Q: The target is the DNA repair protein RecO from the Patescibacteria group, possibly just one domain of it.

Target sequence: MVERSFICQAVVLKRTSIGETDRVVTLLSQEYGKFAAVAKGVRKLSSTKRALIEPGNIIKAYCVKTKSWPLLTQASLVDDTAHARESLSQIKQLHQLLEILDQLFVELELDRELFNLILTTRSLILDQRSSISFIRQHLEQIIASLGYQSATQAGFENLTDYITSLTNRKIHSFEYLTPKA

Starting minibinder sequence: SEARKQYFINLLVERFSKELAGATPEQRQEVREVLGEYLNPVAAFNGPNYGAEDIDPDIAEDLIMDVLN

Predicted structure:
Amino acid sequence: MVERSFICQAVVLKRTSIGETDRVVTLLSQEYGKFAAVAKGVRKLSSTKRALIEPGNIIKAYCVKTKSWPLLTQASLVDDTAHARESLSQIKQLHQLLEILDQLFVELELDRELFNLILTTRSLILDQRSSISFIRQHLEQIIASLGYQSATQAGFENLTDYITSLTNRKIHSFEYLTPKA
Amino acid sequence: SEARKQYFINLLVERFSKELAGATPEQRQEVREVLGEYLNPVAAFNGPNYGAEDIDPDIAEDLIMDVLN
């Protein structure tokens, strides 16, 4: 590509410290799939807006490509997690969703329907009006859209175990969305 | 505007003149291009009348050093 800059709408999946002041932010977007970008210290996001890159937020991300990870040069909030009623169970469900997304997706463009399904699933968790089974049904639709069998068809009772089998990576969040059988 | 973007590119190049002292003409041109691409989102986020306070010099430095390394 000739241009180095790009803009996307993305769900913040996680952030990880690097060095003394920087953060690696993992983002899930329609155009680029899952990718990492570097946010330079809290002062690099000029407004001390550490809250903009909180996991679970939807942001408009402004990035500039480098020889390594893109720099996240600006961000604006599209939707945060504070608009819904907050509860410990919603926060746990949200973090489980984010970890599942982090494990399932790679840096590859998503079709629009899949990205919208992801956003809807996030919204159902934040709404508190949706049952765990309905949210799990949406997770199964995400997995199916990636071309996998359902957890039940693959012989798994526990969704976390199934995703581990697909990715060879352990899910570390508490299993809130997949109650015991 | 393009004129405003060139104005701030020139200011950033001057600010980081020590870092750029050994840069080749090709590297200097690439620095100007990448700073311009940084200023595009600055303008999009803050509006076309953005000022120096909307520009993060640490981001600019990182982009410059990315070109030079």

A: All structures and binding changes here are computational predictions, with no measurement to confirm them.

Q: The first step mutates the binder's glutamate 37 to aspartate and phenylalanine 45 to lysine, both in helix 2. What happens?

A: Predicted binding is reduced. One acid gets shorter and an aromatic ring gives way to a positive charge, but neither design has a reliable placement on the target, so there are no contacts to compare. The starting sequence remains the best design so far.

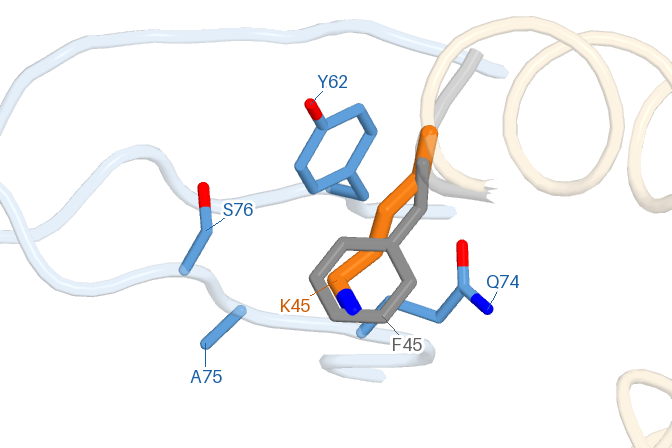
Phenylalanine 45 to lysine with target Tyr62, Gln74, Ala75 and Ser76; in close-ups the old side chain is gray, the new one orange and the target's residues blue. Each close-up shows one of several predicted models, with close polar atoms joined by dashes; the description keeps to bonds found in a majority of the models.

Q: What about valine 42 to alanine in helix 2, with aspartate 58 to glutamate and aspartate 66 to alanine in helix 3?

A: Predicted affinity decreases, and the mutations are dropped. They trim two side chains and lengthen an acid, leaving the binding position uncertain.

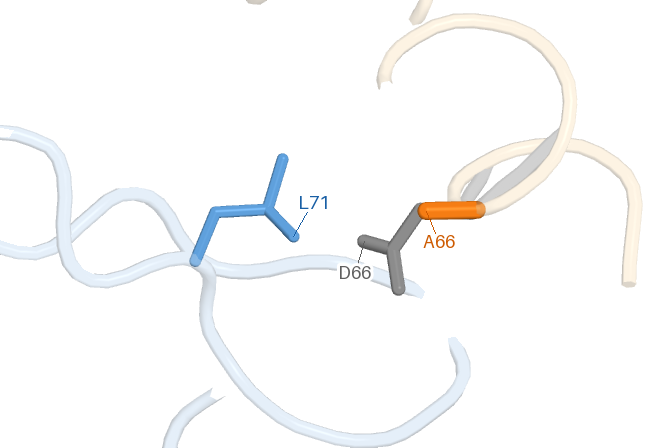
Aspartate 66 to alanine with target Leu71, the old binder superimposed on the new pose.

Q: And glutamate 37 to isoleucine, alanine 44 to proline and, in a loop, aspartate 56 to lysine?

A: This comes out behind the start in the prediction. Proline lacks the backbone NH that a helix uses for hydrogen bonding, so it may disturb helix 2, though its effect is not isolated.

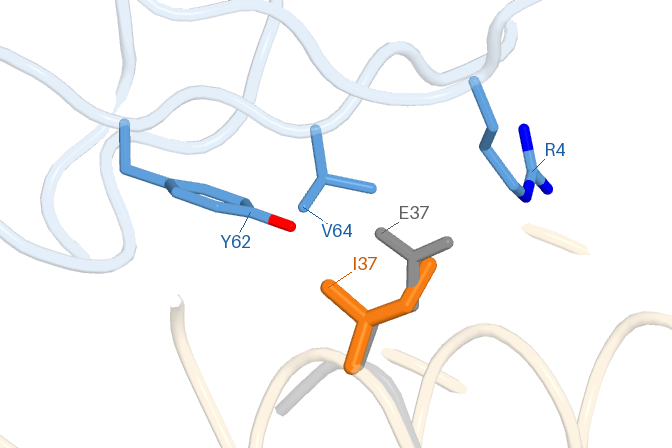
Glutamate 37 to isoleucine with target Arg4, Tyr62 and Val64, the old binder superimposed on the new pose.

Q: How do phenylalanine 45 to leucine, isoleucine 59 to glutamate and aspartate 66 to glutamine fare?

A: The modelled interaction gets weaker, so the start stays. The binder loses a ring and puts a charge at a hydrophobic position of helix 3, but no trustworthy contacts show whether either matters.

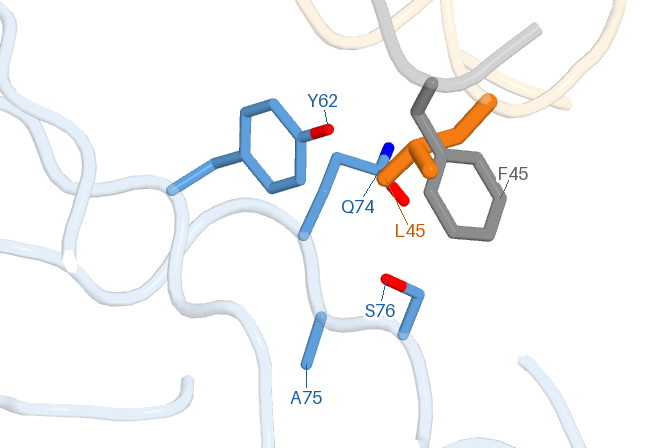
Phenylalanine 45 to leucine with target Tyr62, Gln74, Ala75 and Ser76.

Q: What comes of valine 34 to arginine with glutamate 37 to leucine?

A: The pair is expected to reduce affinity and is set aside. It makes this turn of helix 2 more positive, without giving the binder a definite site.

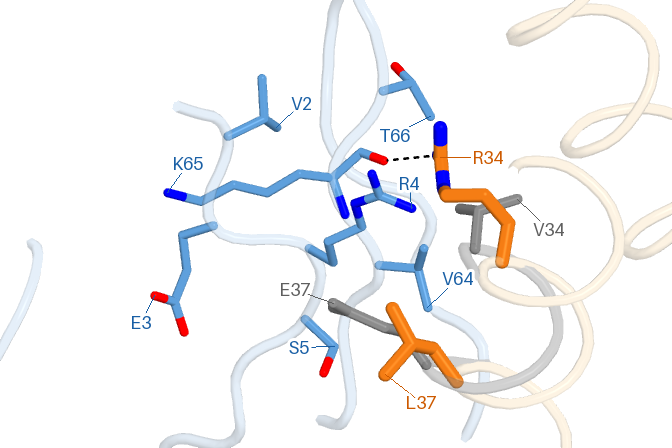
Valine 34 to arginine and glutamate 37 to leucine with target residues including Glu3, Arg4, Ser5 and Val64.

Q: Next are proline 41 to arginine and phenylalanine 45 to tyrosine.

A: Predicted binding is reduced relative to the start. Replacing a proline can make a helix more regular, but with arginine there and an added hydroxyl at 45, the docking remains unresolved.

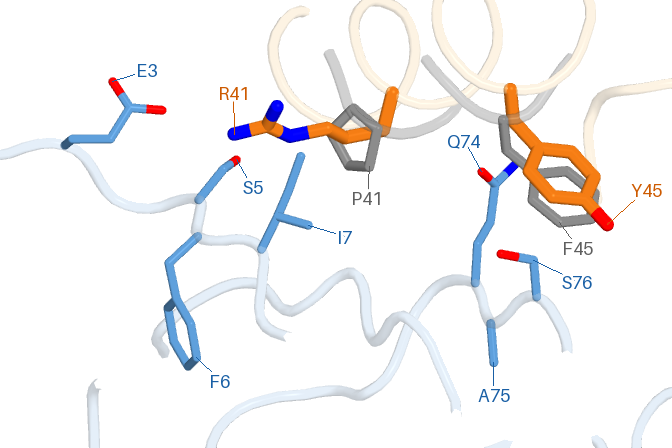
Proline 41 to arginine and phenylalanine 45 to tyrosine with target residues including Ser5, Ile7, Gln74 and Ser76.

Q: What do glutamate 30 to tryptophan and asparagine 40 to tyrosine do?

A: Predicted affinity decreases, and neither is kept. Large rings can bury plenty of surface given a matching patch, but no convincing fit emerges for these two on helix 2.

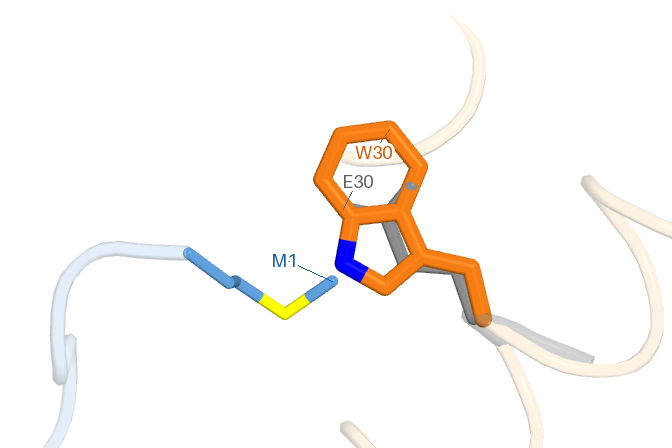
Glutamate 30 to tryptophan with target Met1, the old binder superimposed on the new pose.

Q: And phenylalanine 45 to arginine with isoleucine 59 to tyrosine?

A: The variant falls behind the start in the prediction. Both hydrophobic side chains become more polar, and the model is too uncertain to tie the loss to either.

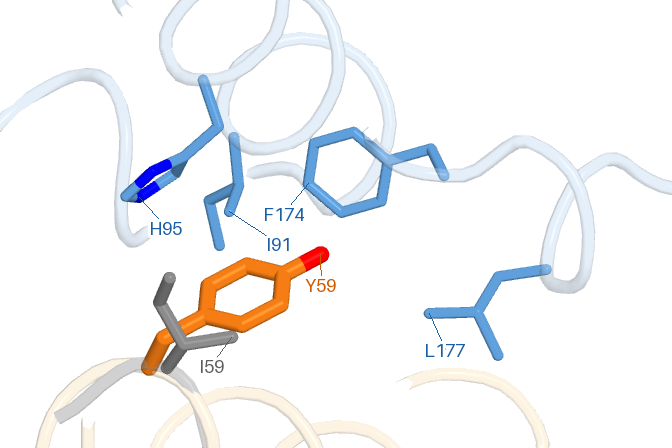
Isoleucine 59 to tyrosine with target Ile91, His95, Phe174 and Leu177, the old binder superimposed on the new pose.

Q: What about aspartate 54 to leucine, in a loop, and aspartate 58 to lysine?

A: The modelled interaction weakens, so both aspartates stay. Losing negative charge could be unfavorable near basic target residues, but that is a guess without a dependable structure.

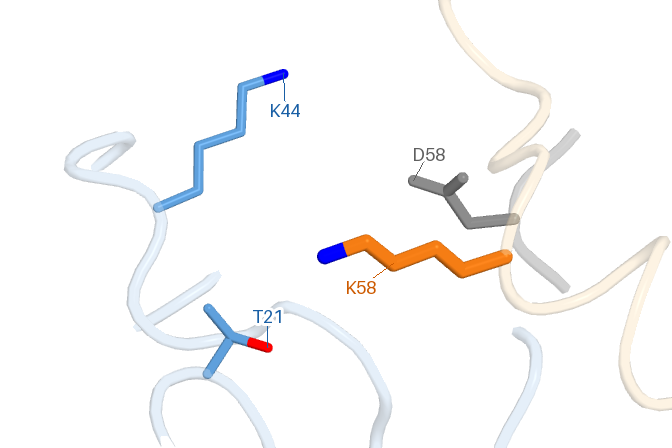
Aspartate 58 to lysine with target Thr21 and Lys44.

Q: How does the binder take glutamate 37 to alanine, aspartate 58 to methionine and aspartate 66 to leucine?

A: Predicted binding is reduced, and the start is retained. Exchanging three acids for nonpolar residues makes the surface greasier without producing a defined interface.

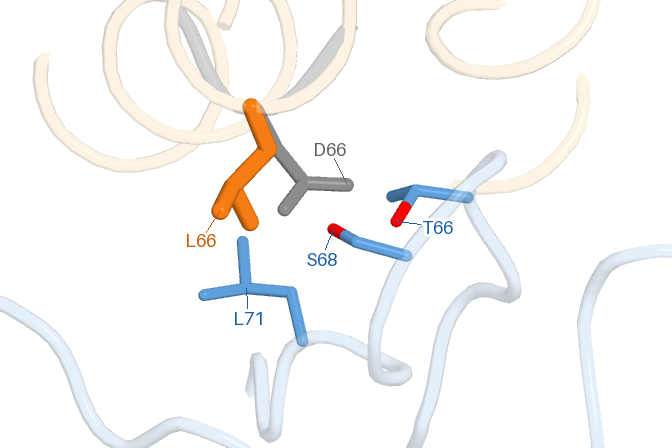
Aspartate 66 to leucine with target Thr66, Ser68 and Leu71, the old binder superimposed on the new pose.

Q: What follows from alanine 44 to isoleucine and valine 67 to alanine?

A: These are expected to reduce affinity and are discarded. Bulk is added to helix 2 and removed from helix 3, with no reliable contacts to explain the result.

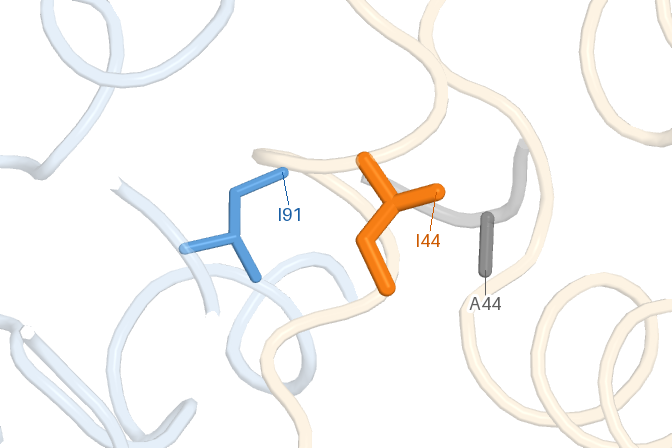
Alanine 44 to isoleucine with target Ile91, the old binder superimposed on the new pose.

Q: And glutamate 37 to isoleucine with isoleucine 59 to threonine?

A: Predicted affinity decreases. Helix 2 gains a hydrophobic side chain while helix 3 loses one, and the placement is still in doubt. The start remains the best design so far.

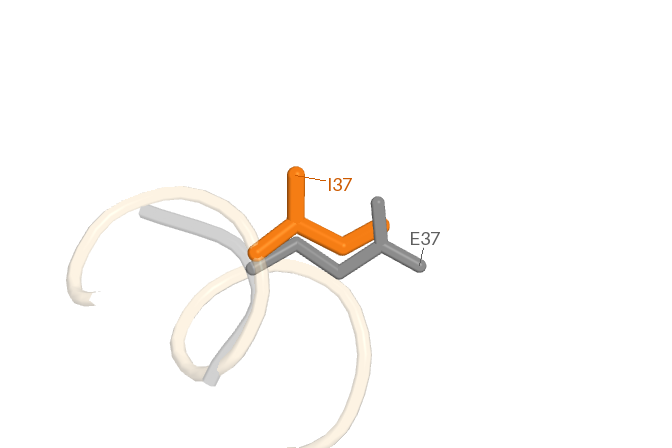
Glutamate 37 to isoleucine, the old binder superimposed on the new pose, with no target residue close enough to draw.

Q: What about glutamate 37 to leucine with proline 41 to threonine?

A: Predicted binding is greatly improved, and this becomes the best design so far. Where the start has no settled position, helix 2 now lies against the target's strands. Binder Leu37 rests against target Arg4, Ser5 and Val64, while binder Thr41 packs against target Tyr62 and hydrogen bonds to target Thr73.

Threonine offers a methyl group for packing and a hydroxyl for hydrogen bonding, which plausibly suits this partly aromatic, partly polar spot. Removing proline may also help the helix. Still, leucine at 37 and a replacement for Pro41 each appear in earlier losing combinations, and neither mutation is tested alone here, so the gain belongs to the pair.

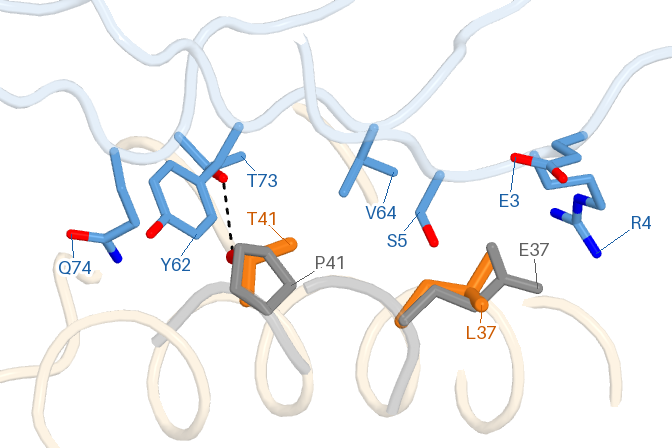
Glutamate 37 to leucine and proline 41 to threonine with target residues including Arg4, Ser5, Tyr62, Val64 and Thr73.

Q: On that design, what do alanine 44 to valine, aspartate 56 to glutamate and aspartate 66 to asparagine do?

A: The modelled interaction gets weaker, and none is carried forward. Binder Ala44 sits against target Tyr62, whereas valine only grazes it, and binder Thr41 loses its packing on that ring too. The branched side chain may hinder a close approach.

Binder Asp66 packs against target Thr66 and Lys67, with hydrogen bonds from its own backbone to Lys67 and to that lysine's backbone. Asparagine keeps the Thr66 packing and hydrogen bonds to target Thr66 and Ser68, but lets go of Lys67. Binder Glu56 forms a salt bridge with target Lys49, which the shorter aspartate hardly reaches. The losses apparently outweigh that gain, though no single mutation can be blamed.

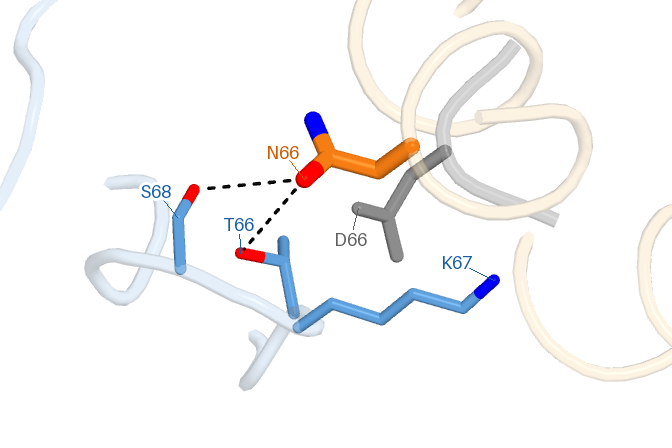
Aspartate 66 to asparagine with target Thr66, Lys67 and Ser68.

Q: What happens with leucine 37 to glutamate and, in helix 3, aspartate 62 to valine?

A: Predicted affinity increases, making this the best design so far. Back at its original glutamate, binder position 37 loses target Val64 but still packs against Arg4 and Ser5. It adds hydrogen bonding to Ser5, including its backbone, while bringing a like charge near target Glu3. Leucine is therefore not essential here.

Binder Val62 gives up the aspartate's salt bridge with target Lys40 but keeps the packing against Lys40 and Leu71. A nonpolar residue may better suit that leucine and the lysine's hydrocarbon stem. Elsewhere, binder Val34 gains contact with target Arg4, while binder Phe45 loses target Ala75 and binder Ile59 loses target Lys40. These mixed changes do not reveal which mutation helps.

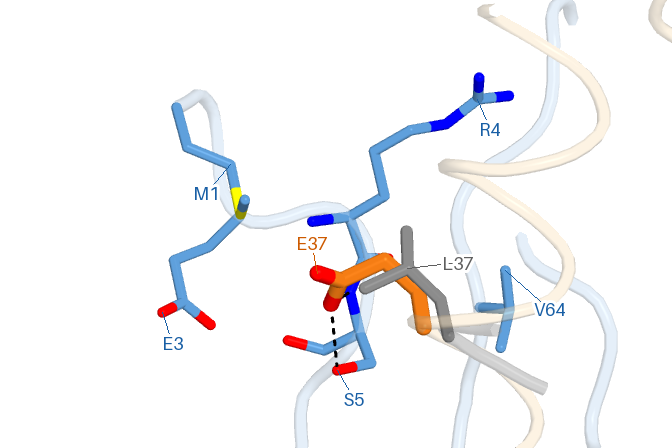
Leucine 37 to glutamate with target Met1, Glu3, Arg4, Ser5 and Val64.

Q: And isoleucine 9 to threonine in helix 1, glutamate 37 to alanine, and proline 48 to glutamate in a loop?

A: The variant comes out ahead in the prediction, and all three are kept. Binder Ala37 retains only the packing against target Arg4, shedding both the Ser5 contacts and the like charge beside Glu3. Relief of that repulsion, or alanine's preference for helices, may repay the lost hydrogen bonding. Positions 9 and 48 have no consistent target contact before or after, so any contribution from them is presumably indirect.

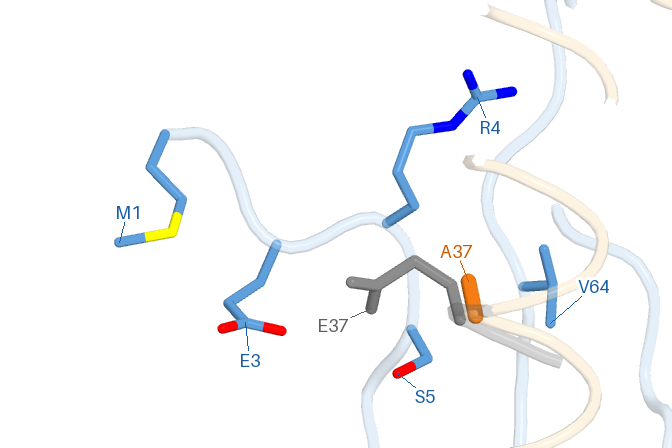
Glutamate 37 to alanine with target Met1, Glu3, Arg4, Ser5 and Val64.

Q: Which design is best overall?

A: The one from that step, with Thr9, Ala37, Thr41, Glu48 and Val62. Its predicted binding is far better than the start's, and its interface is modelled with confidence.

Final sequence: SEARKQYFTNLLVERFSKELAGATPEQRQEVREVLGAYLNTVAAFNGENYGAEDIDPDIAEVLIMDVLN

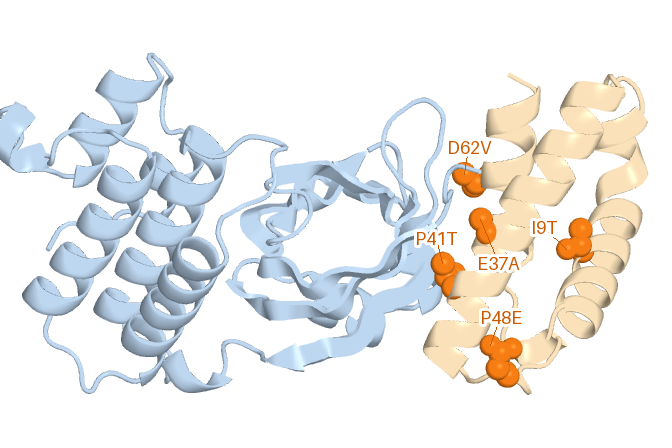
The whole final complex, with the target pale blue, the binder pale orange and side chains that differ from the start as orange spheres.

Q: What does this target want from a binder?

A: The predictions favor two helices presenting a nonpolar face bordered by acids. On binder helix 2, Thr41 supplies a compact hydroxyl-bearing side chain for target Tyr62 and Thr73. Small Ala44 and aromatic Phe45 also meet Tyr62, with Phe45 extending to Gln74 and Ser76, and Tyr38 rests on Thr73. Binder Val34 and Ala37 pack against target Arg4, although position 37 tolerates several chemistries.

On helix 3, hydrophobic Ile59, Val62 and Leu63 together cover target Thr73, Lys40, Leu71 and Val64. Binder Glu30 and Asp58 form salt bridges with target Arg4 and Lys44 respectively, while binder Asp66 and the backbone of Val67 hydrogen bond to target Lys67.

The predictions lean against proline at 41, extra bulk at 44, replacing Asp66 and perhaps an acid beside target Glu3, though all these cautions rest on combined mutations. They also favor preserving the fit around target Tyr62 and Lys67 over adding an outlying salt bridge.